# Substitutions in an antibody Fv directed at a DUF2007 protein

The target was a DUF2007 domain-containing protein from a Chitinophagales bacterium, with the sequence: MDTEWIKVYETSKPHQAAMVQSILEEHNIKAVILNQQDSSYITIGEVAVYVSIEQAAEAYVIIDNQPL

The starting Fv, numbered sequentially along its heavy (H:) and light (L:) chains, was: VH: EVQLVESGGGLVQPGGSLRLSCAASGFNFLRSEMHWVRQAPGKGLEWVASIDISDGDTYYADSVKGRFTISADTSKNTAYLQMNSLRAEDTAVYYCARSYGVDPNFLPIVYWGQGTLVTVSS VL: DIQMTQSPSSLSASVGDRVTITCRASQSISSKLAWYQQKPGKAPKLLIYSASILLSGVPSRFSGSRSGTDFTLTISSLQPEDFATYYCQQTYSWPFTFGEGTKVEIK

Predicted complex (target, then binder):
Amino acid sequence: MDTEWIKVYETSKPHQAAMVQSILEEHNIKAVILNQQDSSYITIGEVAVYVSIEQAAEAYVIIDNQPL
Amino acid sequence: EVQLVESGGGLVQPGGSLRLSCAASGFNFLRSEMHWVRQAPGKGLEWVASIDISDGDTYYADSVKGRFTISADTSKNTAYLQMNSLRAEDTAVYYCARSYGVDPNFLPIVYWGQGTLVTVSS
Amino acid sequence: DIQMTQSPSSLSASVGDRVTITCRASQSISSKLAWYQQKPGKAPKLLIYSASILLSGVPSRFSGSRSGTDFTLTISSLQPEDFATYYCQQTYSWPFTFGEGTKVEIK
């Protein structure tokens, strides 16, 4: 992939990551969720939201303006 | 709206001490990397120190190691620069600045304060 | 430490001119370079990150490029509000060093 992906949000709560993804996509920013939580044996993990580096600064501004 | 407000600058004698404060608002302080960058009169920008708020890791320019300490108080959303053993060459405007601190590979400085002047003179 | 050699140190130009400012890194820094604009009495303002990516709201007359360890900021048609000092900064490794600056003045 010729596009670098930047983590813009990290949470232990999958619904918060989904909300961030939805907000970013409303602003025409493609966002990908990586969920590393394992509910079967290991219960600790993070859910992260990634965007392309070209939109990372804009994504951060959008996230900072949200009441999250 | 993002705000970074520096305070604590002033006139101090060589060998003296001064503590700068940077009150932050309008962003998630815990997801930040905070910086001090200085500019001597008529000169360019010089990075001084940084702190990753999430884990407390600190970084210093060689010119200030052992003399300056960066810290933060997350209950007050405030970063600090403790400056000891001050020298004439430390005379500068000191800017507080923020970069997004979630991805360690993405550190451009997006937000800057207006600066506070430190003058080290006998 | 990575040295950032910025040139020229100053230049004089007229409105409408094409302006080119160069930064050279003393070693490979990938594309991890930012460009800042600073007007007198004001804090610096980020223009470009990752060598070539314009921050939202920055006019399209600004562009950045990379060739190996040489980085270029170009203003395609200089405007009155562009008279300022420009700095590069590498963000590849600590310490994140700045170039010495380029002052763009009215001819």

All structures and binding outcomes described here were predicted computationally, not measured.

1. The first variant carried methionine in place of H:Tyr100, a CDR-H3 residue that rested against target Tyr60. In silico, its affinity declined relative to the starting design, which remained the reference. The methionine reached target Ala57, Tyr60 and Val61, but neighbouring loop residues lost contacts, suggesting that the aromatic ring helped to seat the loop.

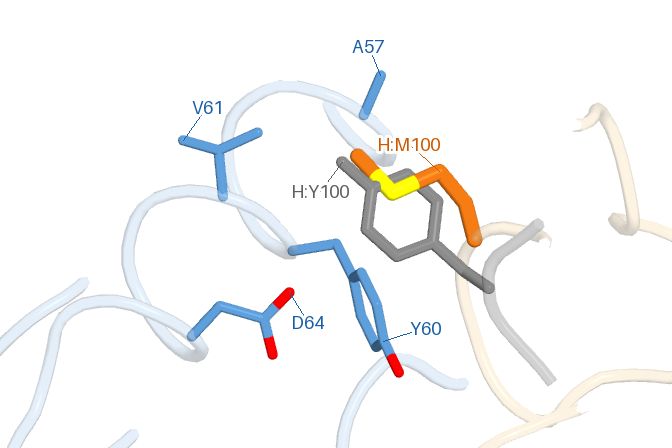
Methionine in place of H:Tyr100, with the old side chain in gray, the new one in orange and target Ala57, Tyr60, Val61 and Asp64 in blue. Dashes in these pictures mark polar contacts in a single prediction; the text counts only contacts that most of the models share.

2. Asparagine was introduced in place of L:Ser31, which lay in CDR-L1 without a stable target contact. This variant was predicted to bind about as tightly as the reference and was not kept. The asparagine only grazed target Glu4 and Ile53, apparently too lightly to matter.

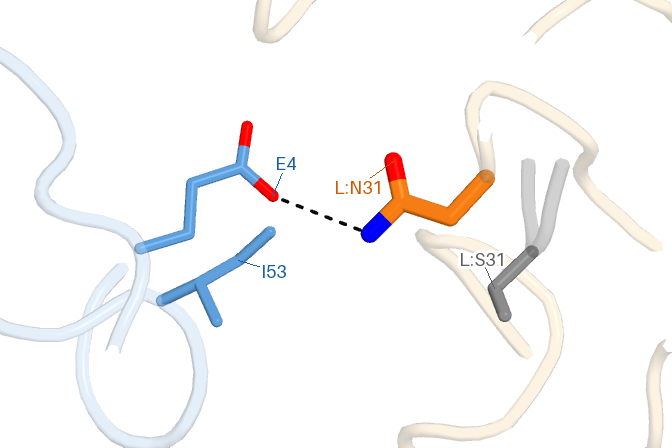
Asparagine in place of L:Ser31, with target Glu4 and Ile53.

3. Asparagine in place of L:Ser31 was then combined with methionine in place of L:Leu55, a CDR-L2 residue that brushed target Ala57. With both present, the modelled binder engaged the target better and became the reference. The asparagine now hydrogen-bonded to target Glu4, and the flexible methionine settled against target Ala57. Since asparagine alone had been neutral, the gain probably required the methionine, either by itself or in partnership.

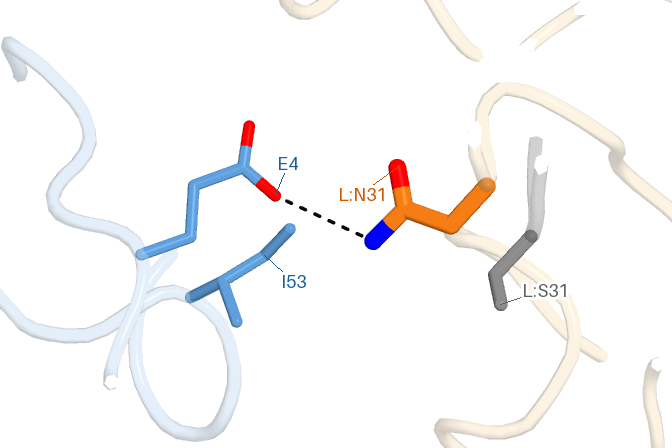
Asparagine in place of L:Ser31 in the paired variant, with target Glu4 and Ile53.

4. Proline was put in place of H:Val110, a CDR-H3 residue with no persistent target contact. The substitution hurt predicted binding and was discarded. Proline made no stable contact either, but H:Asp103 lost its hold on target Ile6 and Lys7. The constrained proline backbone may have distorted the loop from its base.

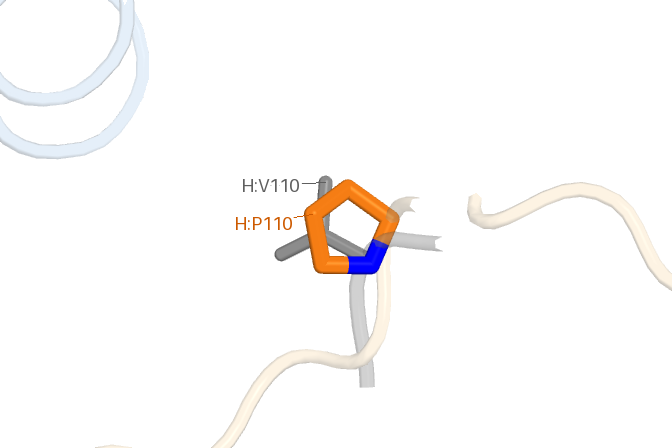
Proline in place of H:Val110, with no target residue close enough to be drawn.

5. This variant had tryptophan in place of H:Asp103, which lay against target Ile6 and Lys7 and hydrogen-bonded to the backbone of the latter. It lost a great deal of computed affinity and was set aside. The tryptophan found no lasting contact, and H:Val102 parted from target Tyr9 and Tyr60. The indole was probably too bulky to fit beside the target strand.

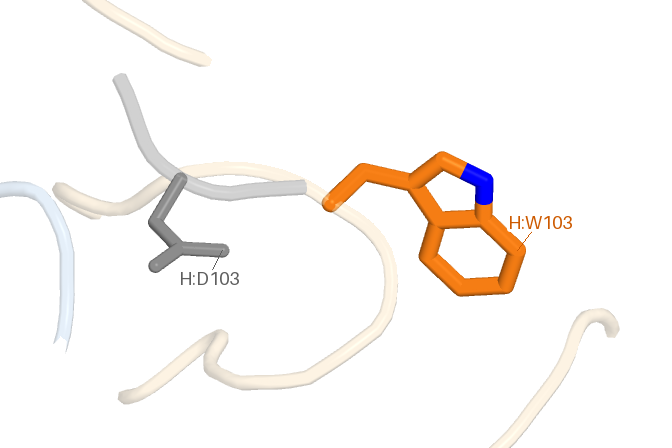
Tryptophan in place of H:Asp103, with the old binder overlaid on the new pose and no target residue near enough to show.

6. Aspartate was tested in place of H:Asn28 in CDR-H1, whose backbone hydrogen-bonded to target Asp64. Predicted binding was essentially unaffected, and the reference stood. The aspartate kept only a faint contact with that residue, so the hydrogen bond seemed to contribute little.

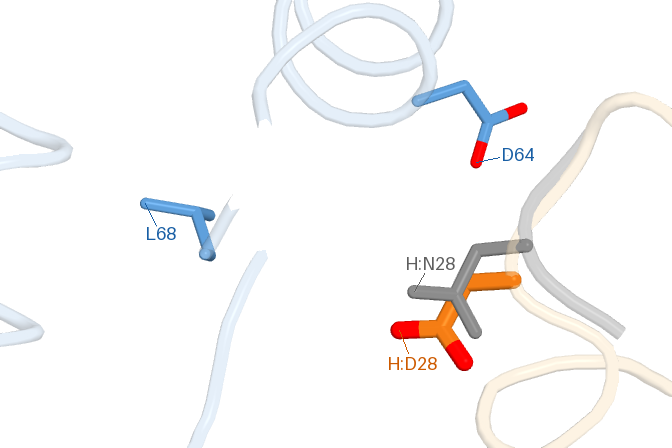
Aspartate in place of H:Asn28, with target Asp64 and Leu68.

7. In CDR-H2, asparagine was put in place of H:Asp52, which had no stable contact with the target. In silico, affinity improved, and this variant became the reference. The asparagine likewise made no steady contact, so the contacts did not explain the gain. Removing a negative charge may have eased repulsion from this acidic target.

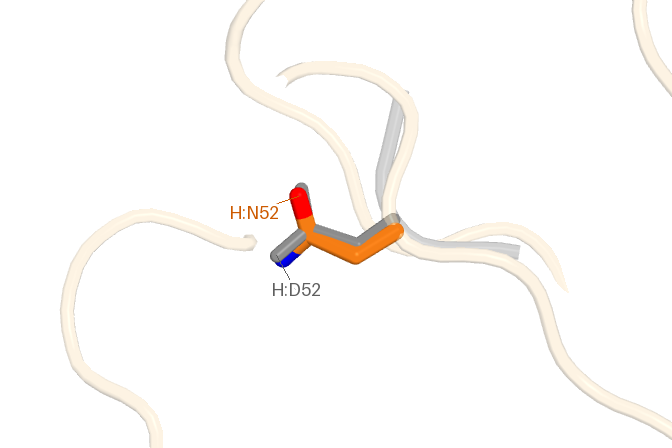
Asparagine in place of H:Asp52, with no target residue within drawing range.

8. Glutamate in place of L:Tyr49 was paired with alanine in place of L:Ser50. The framework tyrosine lay against target Ile53 and Ala57 and hydrogen-bonded to the target backbone at Ile53, Glu54 and Ala57, while the CDR-L2 serine touched target Ile53. The variant was predicted to bind far less tightly than the reference and was dropped. Alanine preserved the serine's contact, whereas glutamate merely skimmed target Ala57. Exchanging a ring for a negative charge near target Glu54 was the likelier cause, although neither substitution was tested alone.

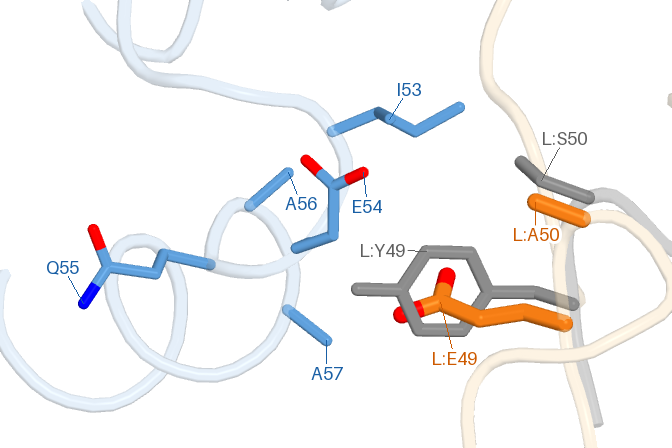
Glutamate in place of L:Tyr49 and alanine in place of L:Ser50, with target Ile53 through Ala57.

9. Leucine was introduced in place of L:Phe96, a CDR-L3 residue without a steady target contact. With leucine present, the modelled binder engaged the target about as well as the reference, which was retained. Leucine also made no stable contact, consistent with a position outside the interface.

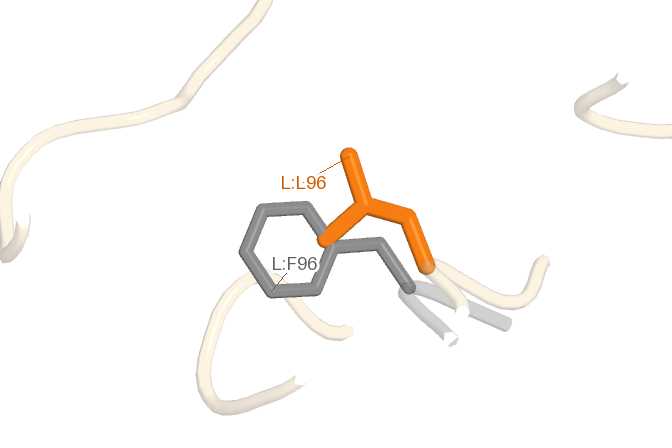
Leucine in place of L:Phe96, with no target residue close enough to appear.

10. Phenylalanine was put in place of H:Val102, which nestled among target Lys7, Val8, Tyr9 and Tyr60. The substitution severely hurt predicted binding and was not adopted. The ring lost those contacts and met target Glu10 instead, while H:Asp103 no longer pressed against target Lys7. The space between the target's strand and helix apparently suited a compact hydrophobic side chain.

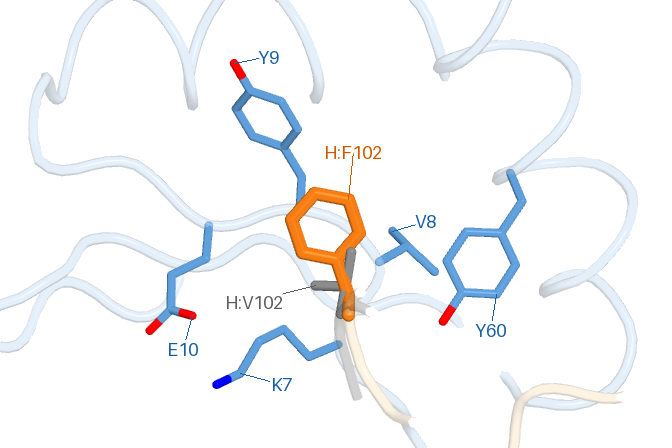
Phenylalanine in place of H:Val102, with target Lys7 through Glu10 and Tyr60.

11. Threonine was tried in place of H:Asp103, the partner of target Ile6 and Lys7. The variant lost much computed affinity, leaving the reference unchanged. Threonine kept the Ile6 contact and the backbone hydrogen bond but no longer lay against target Lys7, and H:Val102 lost target Tyr60. As both threonine and tryptophan fared badly, bulk alone was an insufficient explanation. Aspartate's shape, or its charge near the lysine, probably mattered.

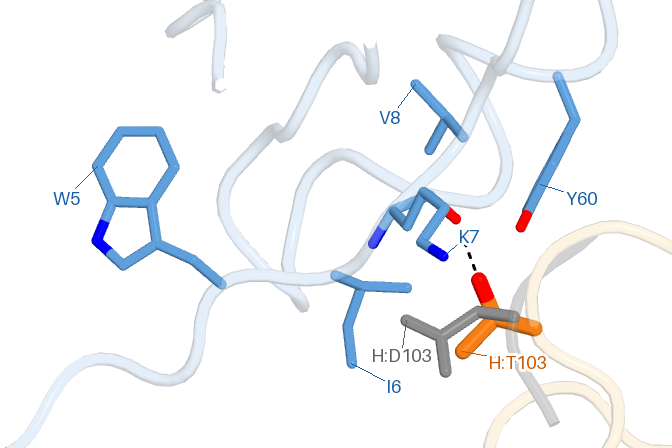
Threonine in place of H:Asp103, with target Trp5 through Val8 and Tyr60.

12. This variant carried tyrosine in place of H:Arg98, which formed a salt bridge from CDR-H3 to target Asp64. Predicted binding suffered, and arginine was retained. Tyrosine scarcely reached the aspartate and, being uncharged, could not replace the ion pair, which plausibly accounted for the decline.

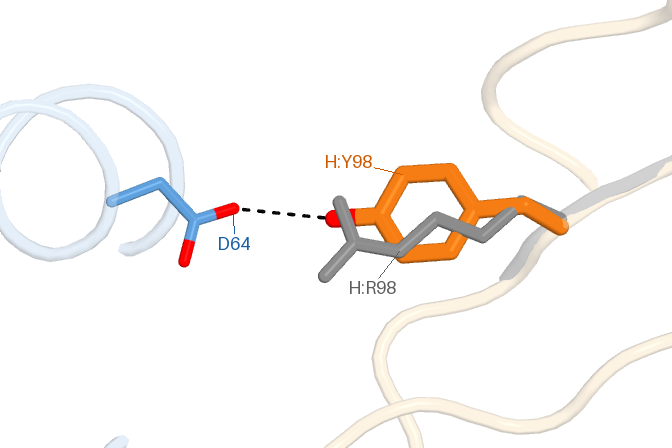
Tyrosine in place of H:Arg98, with target Asp64.

13. Glycine was put in place of H:Phe106, whose ring extended from CDR-H3 onto target Ile6, Ala56 and Tyr60. In silico, affinity fell far below that of the reference, and the variant was discarded. Glycine made only glancing contact with target Ile6 and Tyr60, and H:Asp103 and L:Tyr49 also lost contacts. H:Leu107 came to rest on target Ala57 and Tyr60 but apparently could not make up for the hydrophobic surface the ring had covered.

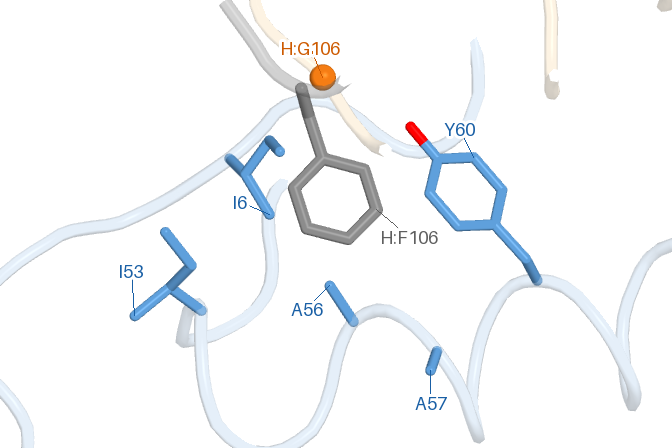
Glycine in place of H:Phe106, with target Ile6, Ile53, Ala56, Ala57 and Tyr60.

14. In CDR-H1, isoleucine was introduced in place of H:Glu33, which had no persistent target contact. The variant was predicted to bind more tightly and became the reference. Isoleucine made no stable contact itself, although H:Phe106 now also reached target Ala57. The benefit was presumably indirect, arising from better support for CDR-H3 or from the removal of another negative charge.

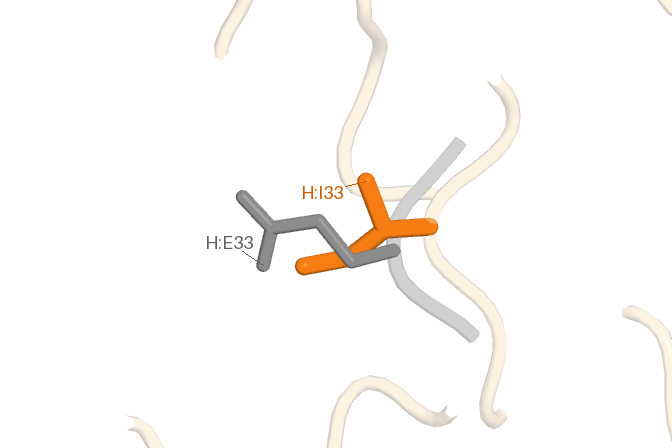
Isoleucine in place of H:Glu33, with no target residue near enough to be drawn.

15. Alanine was tested in place of L:Lys32, a CDR-L1 residue that formed a salt bridge with target Glu4. With alanine present, the modelled binder engaged the target less well than the reference and was not kept. Alanine had no steady contact, and the pose shifted: H:Tyr100 gained contacts with target Val8, Ile63 and Asp64, while H:Asp103 released target Lys7. The salt bridge may therefore have helped to orient the Fv.

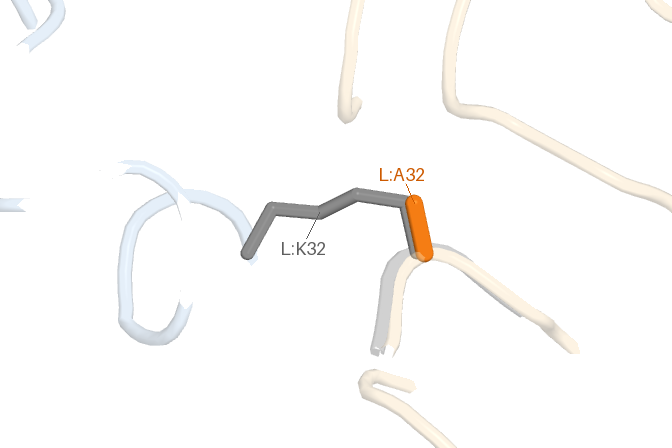
Alanine in place of L:Lys32, with the old binder overlaid on the new pose and no target residue within drawing range.

16. Methionine in place of H:Tyr100 was combined with leucine in place of H:Phe106. Both original rings touched target Tyr60, and the phenylalanine also covered target Ile6, Ala56 and Ala57. The pair greatly hurt predicted binding and was rejected. Methionine met target Ala57, leucine kept the phenylalanine's other partners, and H:Val102 lost target Lys7 and Val8. Methionine alone had been less damaging in an earlier background, so losing both rings may have compounded the disturbance, although leucine's share was not isolated.

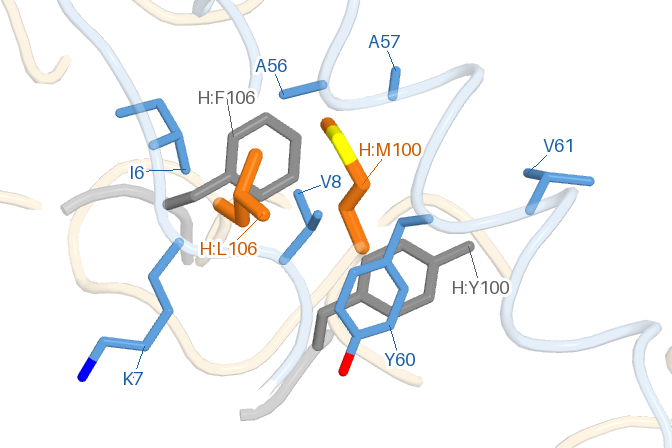
Methionine in place of H:Tyr100 and leucine in place of H:Phe106, with target residues including Ile6, Ala56, Ala57 and Tyr60.

The best design was variant 14, which was predicted to bind far better than the starting Fv. It carried asparagine in place of L:Ser31, methionine in place of L:Leu55, asparagine in place of H:Asp52 and isoleucine in place of H:Glu33.

Its sequence was: VH: EVQLVESGGGLVQPGGSLRLSCAASGFNFLRSIMHWVRQAPGKGLEWVASINISDGDTYYADSVKGRFTISADTSKNTAYLQMNSLRAEDTAVYYCARSYGVDPNFLPIVYWGQGTLVTVSS VL: DIQMTQSPSSLSASVGDRVTITCRASQSISNKLAWYQQKPGKAPKLLIYSASILMSGVPSRFSGSRSGTDFTLTISSLQPEDFATYYCQQTYSWPFTFGEGTKVEIK

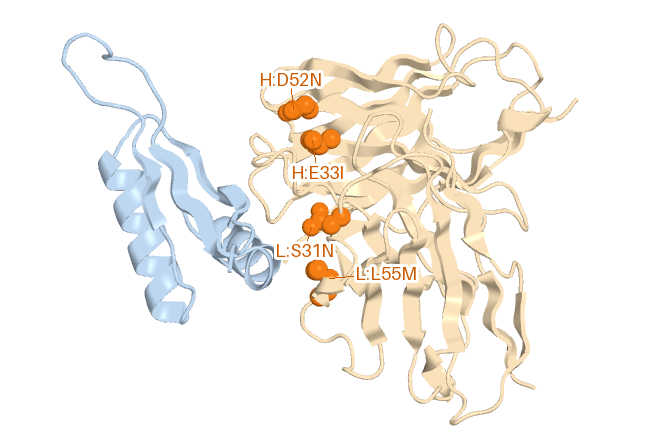
The final complex, with the target in pale blue, the binder in pale orange and side chains differing from the start as orange spheres.

Overall, the predictions favored a binder whose CDR-H3 spanned the target's strand and helix. This called for compact, hydrophobic H:Val102 between target Val8 and Tyr60, aromatic H:Tyr100 and H:Phe106 against the helix, and H:Asp103 beside target Lys7. L:Tyr49 appeared to hold the helix around target Ile53 and Ala57, while positive charges at H:Arg98 and L:Lys32 paired with target Asp64 and Glu4, respectively. Predicted gains came from around this core, through L:Met55 together with L:Asn31, and through uncharged residues in place of H:Glu33 and H:Asp52. The predictions argued against enlarging H:Val102, replacing H:Asp103, removing the interface rings or either salt bridge, and placing proline at the base of CDR-H3.